# Reading a nanobody interface on a Treponema phosphoesterase

The surface this nanobody covers on a Treponema sp. phosphoesterase is largely hydrophobic. It takes in a short helix, the faces of neighbouring strands, some loops with polar and charged residues, and the C-terminal tail.

The target sequence, which may be one domain of the protein: MNTFKQNYLTNLIGTQEAVDSLANMEKARLLVVSDSHGNFNSLKTIVQEFGSECDGMIFCGDGIEDIARLVEIAESVPPVLGVVEGNNDPDTYPINDECIKVPLSCSLIAAGHNVFFTHGHRYSLYEGLDGMKEVASNIGCDAVLFGHTHVCFSALTSGNIFVLNPGSCSRPRQGQPSVFAILEVEKGKGYNDAVFYQVVPGERKTFVPELVIF

The starting nanobody (VHH): EVQLVESGGGLVQPGGSLRLSCAASGVTGRIIAAGWFRQAPGKGREFVATHLDYLGFVRTNYADSVKGRFTISRDNAGNSVYLQMNSLRAEDTAVYYCLFVALRPGSSPGVYKYWGQGTQVTVSS

Predicted starting complex, target first:
Amino acid sequence: MNTFKQNYLTNLIGTQEAVDSLANMEKARLLVVSDSHGNFNSLKTIVQEFGSECDGMIFCGDGIEDIARLVEIAESVPPVLGVVEGNNDPDTYPINDECIKVPLSCSLIAAGHNVFFTHGHRYSLYEGLDGMKEVASNIGCDAVLFGHTHVCFSALTSGNIFVLNPGSCSRPRQGQPSVFAILEVEKGKGYNDAVFYQVVPGERKTFVPELVIF
Amino acid sequence: EVQLVESGGGLVQPGGSLRLSCAASGVTGRIIAAGWFRQAPGKGREFVATHLDYLGFVRTNYADSVKGRFTISRDNAGNSVYLQMNSLRAEDTAVYYCLFVALRPGSSPGVYKYWGQGTQVTVSS
């Protein structure tokens, strides 16, 4: 259940109680989705199947209009929702009778882990991950979640910065499936690999990121 | 226009070695992966080895059947991929295909996949 009320200080969508609960949990499950590009049905499928099991949801950009429609299934939406502006999104968007800010980057705390998320379009991704990792490190985050490339990926990288791209839930390329990720985090422990799923109604079908590339 | 040129195949005795090469030209995006796949007569295409370079994060993977015998590598520019095949067996007989995967440049997200035409490897006494 999400209230779809935005916090002015954090830009996170949900009650302050939900945000504090997520930060202090022993274990947290995050639904990580990106690049819906106007395909609300894919996003709805994901949230209906996984949303009530997750403590937070992070959307890595390029689909704010699809995110806004999640009010139609608000009971299935995780109690904390973070969103960022992709290259095809506006920087504000109406949800119900209120206009929310859609920041270029955001962070949240889940089970004591500071998680940085952005779309990635404002970075020189051709030159590697270091730009996003440097920003995350400078603000005390231990993870970088991003989108934009539509290519799913996860790994613990140098400097103990966990990196995750959930891929695109609606616009895969080169015959790849539509995908998203579940990230489980635990207080006082290092990151585990994310689990990727294909968007298949009524079915939980996992996906191995290297197969998406190949 | 993208072109892939495979070389290094041929006939070899069991226990012998071959080095496959694949050179890509005309790729405009950042290459994030390269690999080798093979197809024996009457069988489907199977994974052999991959070299991932996802925006500076590097990892190699091998099929269980070739671990310890085959080594994948890339040149410094990343436009060529190699497969060193040692201790060859009759079961390694196949057409070997290289694959390059590149990020699309600019605002066009996703990847392009480029397959080679294949080079024959035959292992027989």

Numbering runs sequentially along each chain and follows no antibody scheme. None of these binders has been made or assayed, so all structures and outcomes are predictions.

At the start, the nanobody's CDR2 lies against the target's Leu125, Leu129 and Phe153. CDR3 runs past the target's Tyr126, Thr149 and Arg173, while framework and CDR residues gather around its terminal Phe214. Each mutant is built from the running best and compared with it.

## R104A and P105L

In CDR3, Arg104 hydrogen-bonds through its backbone to the target's Tyr126, but its positive charge sits close to the target's Arg173. Its neighbour Pro105 rests against Tyr126.

With both substitutions the modelled interface improves, and this mutant becomes the running best. Ala104 only grazes Tyr126. Leu105 now makes the backbone hydrogen bond to that residue and also reaches the target's Leu125, His148 and Thr149. Relief of charge repulsion and a broader hydrophobic contact are both plausible reasons, though their shares cannot be separated.

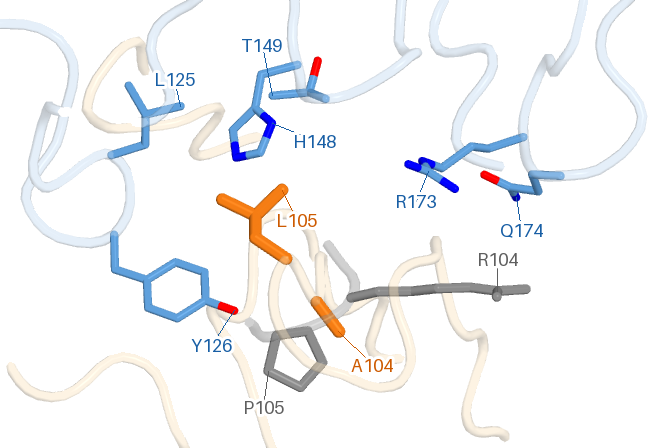
R104A and P105L near the target's Tyr126, Thr149 and Arg173, with old side chains gray, new ones orange and target residues blue. Dashes in these pictures mark polar contacts in a single prediction; the text goes by what most predictions agree on, which may be fewer bonds.

## A33G

Ala33 in CDR1 sets its methyl group against the target's Phe214. Removing the methyl increases predicted affinity, so Gly33 is carried forward.

The glycine itself hardly meets Phe214, but the nanobody's Leu52 now does, and its Ile32 and Tyr54 reach the target's Leu211. A few contacts fade, including that of the nanobody's Leu99 with Phe214. The extra room probably lets the target's tail settle against larger hydrophobic side chains.

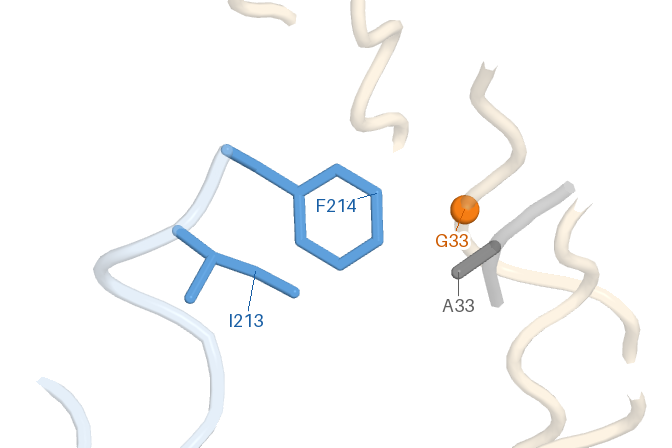
A33G beside the target's Ile213 and Phe214.

## L52M and Y112W

Leu52 in CDR2 touches the target's Phe214, and Tyr112 in CDR3 leans on the target's Arg173. The modelled interface deteriorates sharply when both are replaced, and the pair is dropped.

Met52 finds no stable partner, and Trp112 merely brushes the target's Gln174. The nanobody's Leu55 also loses its backbone hydrogen bond to the target's Leu129, along with nearby packing. The disturbance seems to spread along CDR2, but either substitution could be responsible.

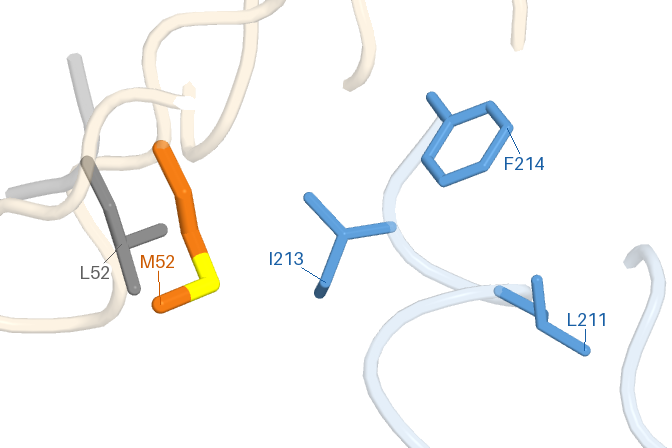
L52M with the target's Leu211, Ile213 and Phe214.

## G33S and Y54E

Gly33 in CDR1 makes only glancing contact with the target's Phe214. Tyr54 in CDR2 hydrogen-bonds to the target's Thr149 and lies against its Phe153 and Leu211.

Predicted affinity decreases steeply, and the running best stays as it is. The nanobody adopts a different pose, with Ser33 bonding to the backbone of the target's Leu9 and Glu54 to the target's Ser107. A carboxylate is a poor substitute for an aromatic ring among hydrophobic residues, which may explain the move, although the serine also refills the space at position 33.

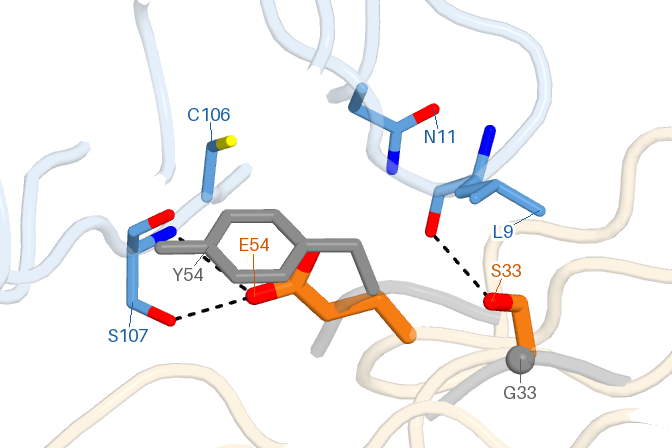
G33S and Y54E near the target's Leu9 and Ser107, with the old binder laid onto the new pose.

## T50G

Thr50 in CDR2 is another side chain touching the target's Phe214. Cutting it back to glycine improves the modelled interface, giving a new running best.

Gly50 has little contact with Phe214, while the nanobody's Leu52 gains one with the target's Leu211. As at position 33, the likely benefit is space for the tail. Removing a polar hydroxyl from beside a phenyl ring may help too.

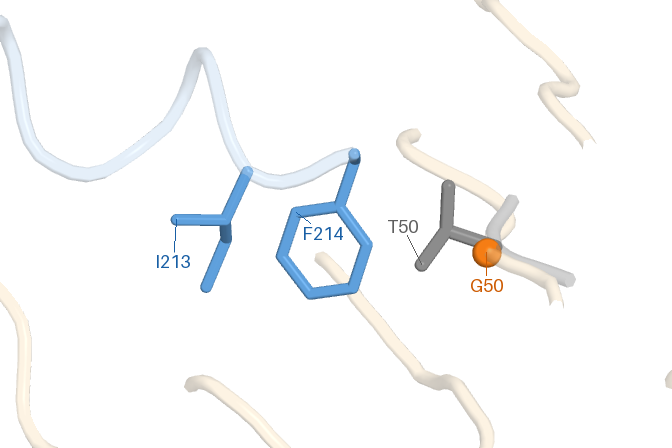
T50G beside the target's Ile213 and Phe214.

## L105P and S108D

Leu105 in CDR3 touches the target's Tyr126 and Thr149 and makes a backbone hydrogen bond to Tyr126. Ser108, further along the loop, has no consistent partner.

This mutant decreases predicted affinity and is not kept. Asp108 forms a salt bridge with the target's Arg173, and the nanobody's Ala104 picks up a backbone bond to Tyr126, but Pro105 scarcely reaches that tyrosine. Proline lacks both an amide hydrogen and leucine's reach, so the loss at 105 may outweigh the new charge pair.

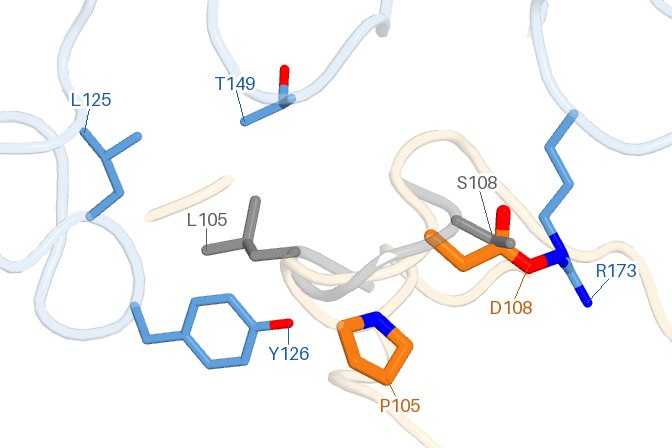
L105P and S108D with the target's Tyr126, Thr149 and Arg173.

## L105W and V111A

This pair enlarges Leu105, on the target's Tyr126 and Thr149, and shortens Val111, a CDR3 residue touching the target's Val151 and Glu210. The modelled interface deteriorates, so neither substitution is retained.

Trp105 covers the target's Leu125 as well, yet the backbone hydrogen bonds to Tyr126 from nanobody positions 103 and 105 both disappear. Ala111 keeps only Val151. The bulky ring may push the loop out of place, though the smaller side chain at 111 could also contribute.

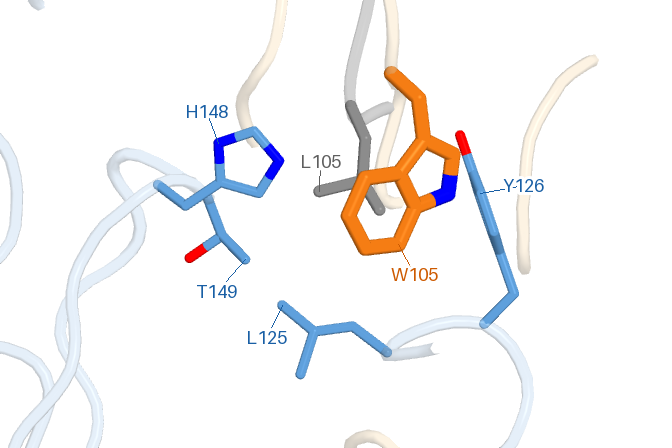
L105W among the target's Leu125, Tyr126, His148 and Thr149.

## V101S

Val101 in CDR3 lies against the target's Phe214. With serine in its place, predicted affinity decreases, and the running best keeps valine.

Ser101 still touches Phe214 but gains no hydrogen bond to the target. The nanobody also loses Ile32's contact with the target's Leu211 and Leu103's backbone bond to Tyr126. In this setting the substitution appears to give up hydrophobic surface for a hydroxyl with no partner across the interface.

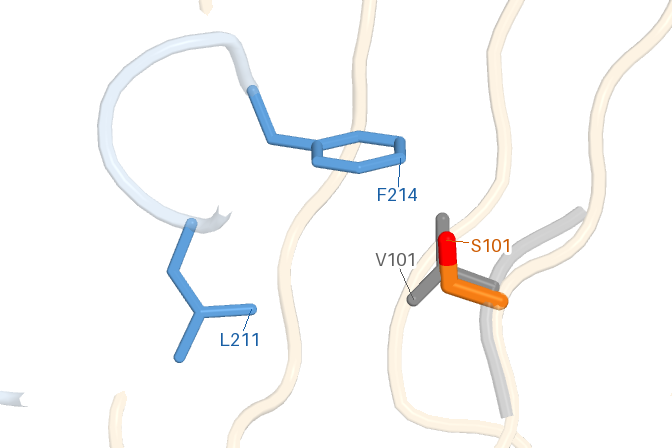
V101S near the target's Leu211 and Phe214.

## G110I

Gly110 in CDR3 forms a backbone-to-backbone hydrogen bond with the target's Thr149. Isoleucine here brings a large decrease in predicted affinity and is discarded.

The bond is gone, and Ile110 only skims the target's Arg173 and Gln174. The nanobody's neighbouring Val111 also lets go of the target's Val151. Glycine probably permits a close approach or a backbone conformation that a branched side chain cannot accommodate.

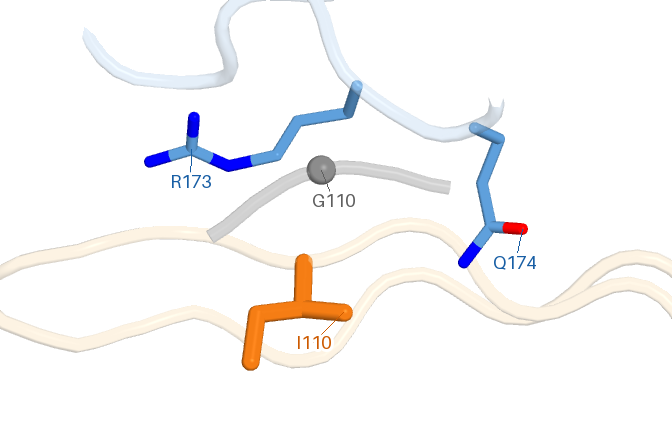
G110I near the target's Arg173 and Gln174, with the old binder laid onto the new pose.

## L105S

Here Leu105, with its contacts to the target's Tyr126 and Thr149, is changed on its own. The modelled interface deteriorates, and leucine stays.

Ser105 still touches Tyr126 but no longer reaches Thr149, and nanobody positions 103 and 105 lose their backbone bonds to the tyrosine. This suggests that the leucine side chain helps hold the backbone where it can form those bonds.

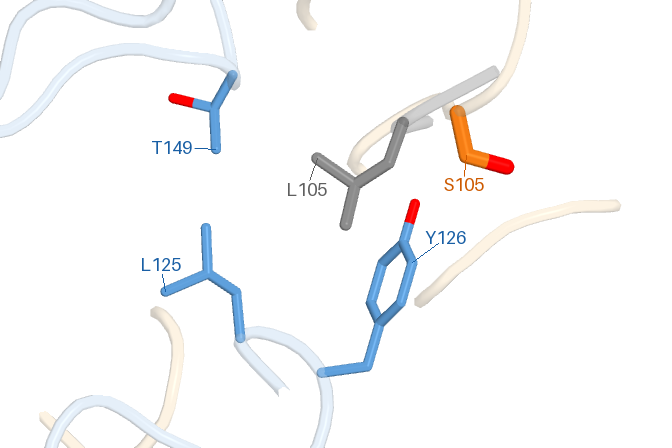
L105S with the target's Leu125, Tyr126 and Thr149.

## G29I and L55F

Gly29 in CDR1 lightly brushes the target's Tyr126. Leu55 in CDR2 nestles against the target's Leu125, Gly128 and Leu129, and pairs its backbone with that of Leu129.

Enlarging both makes the modelled interface deteriorate markedly, and the mutant is set aside. Ile29 has no lasting contact, whereas Phe55 keeps the leucine's contacts and adds Tyr126. The losses lie elsewhere, including the backbone bonds from the nanobody's Leu103 to Tyr126 and from Gly110 to Thr149. Added bulk may displace CDR3, but the contacts do not show which substitution is responsible.

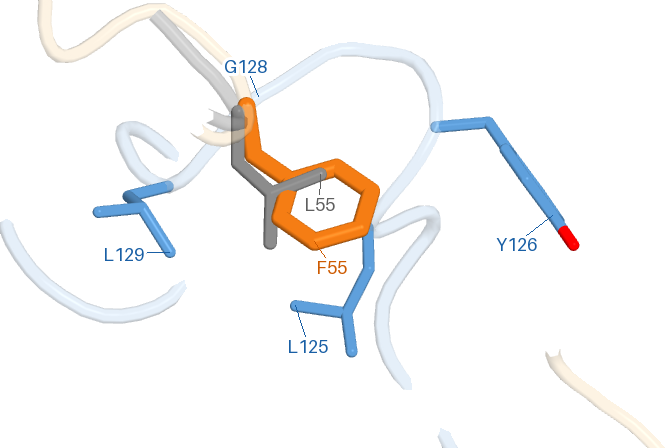
L55F against the target's Leu125, Tyr126, Gly128 and Leu129.

## Y112D

In the current running best, Tyr112 in CDR3 has no persistent contact with the target. Changing it to aspartate leaves predicted affinity essentially unchanged, so the substitution is not adopted.

Asp112 forms a salt bridge with the target's Arg173, and the nanobody's Ser108 adds a backbone bond to the same residue, while its Leu103 leaves the target's Thr149. The cost of stripping water from two charged groups may cancel much of their attraction.

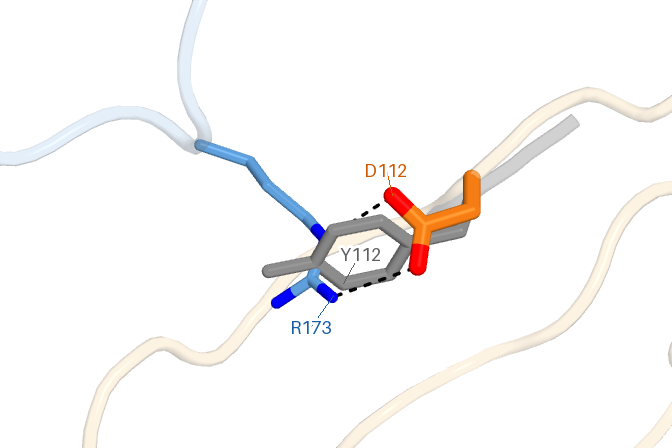
Y112D beside the target's Arg173.

## L99I and L105M

Leu99, at the base of CDR3, is just within reach of the target's Ile213 and Phe214. Leu105 still sits on the target's Tyr126 and Thr149.

Conservative as the substitutions are, predicted affinity decreases, and both leucines remain. Ile99 meets Phe214 more firmly and Met105 adds the target's Leu125, but the backbone bond from 105 to Tyr126 is missing. Flexible methionine may anchor the loop less well, although an effect of Ile99 cannot be excluded.

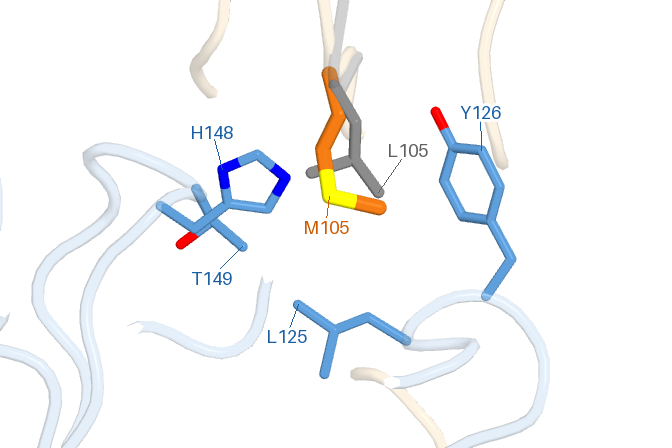
L105M among the target's Leu125, Tyr126, His148 and Thr149.

## Y54E and L55I

In CDR2, Tyr54 contacts the target's Thr149, Phe153 and Leu211, while Leu55 lies along the target's Leu125, Gly128 and Leu129. The modelled interface deteriorates severely with this pair, which goes no further.

The nanobody cannot be placed reliably, so there are no new contacts to interpret. Both mutants containing Glu54 fare very poorly, consistent with a hydrophobic patch that resists charge, but neither tests it alone.

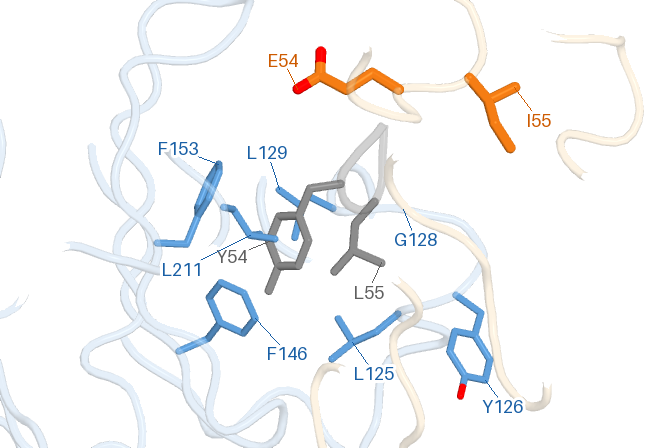
Y54E and L55I near the target's Leu125, Leu129, Phe146 and Phe153, with the mutant laid onto the earlier design's pose.

## V101S and Y112D

This mutant combines two CDR3 substitutions already tried singly, replacing Val101, on the target's Phe214, and Tyr112, which lacks a regular partner. Predicted affinity increases greatly, and the pair joins the running best.

Asp112 again pairs with the target's Arg173, but Ser101 now hydrogen-bonds to the backbone of the target's Ile213. The tail sits differently: the nanobody's Ile32, Leu52 and Tyr54 release Leu211, Ile32 meets Ile213, and framework residues Phe37 and Phe47 contact Phe214.

On this same background, V101S alone lowers predicted affinity and Y112D alone is neutral, so the gain requires both. The salt bridge may hold CDR3 where the serine can find its partner.

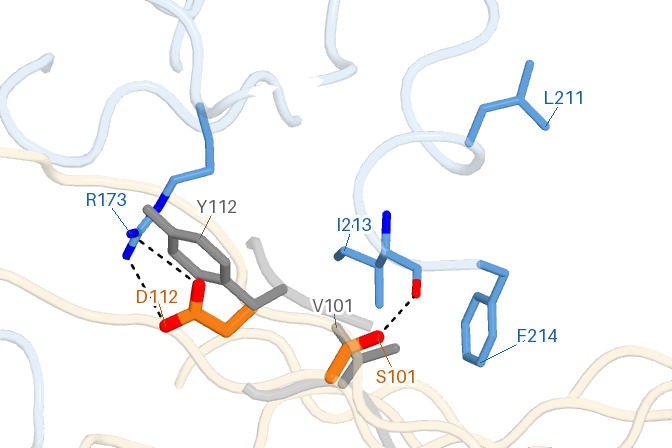
V101S and Y112D with the target's Arg173, Leu211, Ile213 and Phe214.

## The overall best design

The best design carries A33G, T50G, V101S, R104A, P105L and Y112D. Its modelled interface is much improved over the start and is predicted with confidence.

Final sequence: EVQLVESGGGLVQPGGSLRLSCAASGVTGRIIGAGWFRQAPGKGREFVAGHLDYLGFVRTNYADSVKGRFTISRDNAGNSVYLQMNSLRAEDTAVYYCLFSALALGSSPGVDKYWGQGTQVTVSS

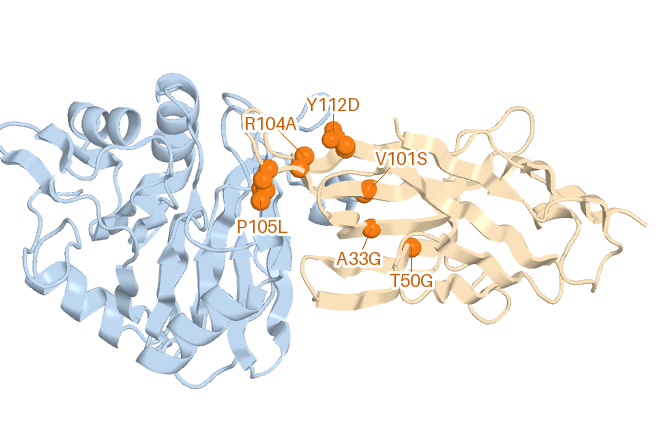
The whole final complex, with the target pale blue, the binder pale orange and side chains that differ from the start as orange spheres.

## What this target wants from a binder

Around the target's Ile213 and Phe214, the predictions favor a roomy hydrophobic cradle, with glycines at nanobody positions 33 and 50 and a lining of Ile32, Phe37, Phe47, Leu52 and Leu99. On the target's Leu129 and Phe153, they favor keeping the nanobody's aromatic Tyr54 and Phe57, with Leu55 between them bonding to the Leu129 backbone.

In CDR3, they favor leucine at 105 against the target's Tyr126, and glycine at 110 for the backbone bond to Thr149. Near the target's Arg173, the preferred design has a neutral residue at 104 and aspartate at 112, which pays off when accompanied by serine at 101.

The predictions argue against bulk at 110, a small polar residue at 105, and Ser101 without Asp112. Less certainly, since the evidence comes from paired substitutions, they disfavor charge at 54 and other replacements for Leu55 or Leu105. Extra side-chain contacts tend not to pay when they cost backbone hydrogen bonds to the target's Tyr126, Leu129 or Thr149.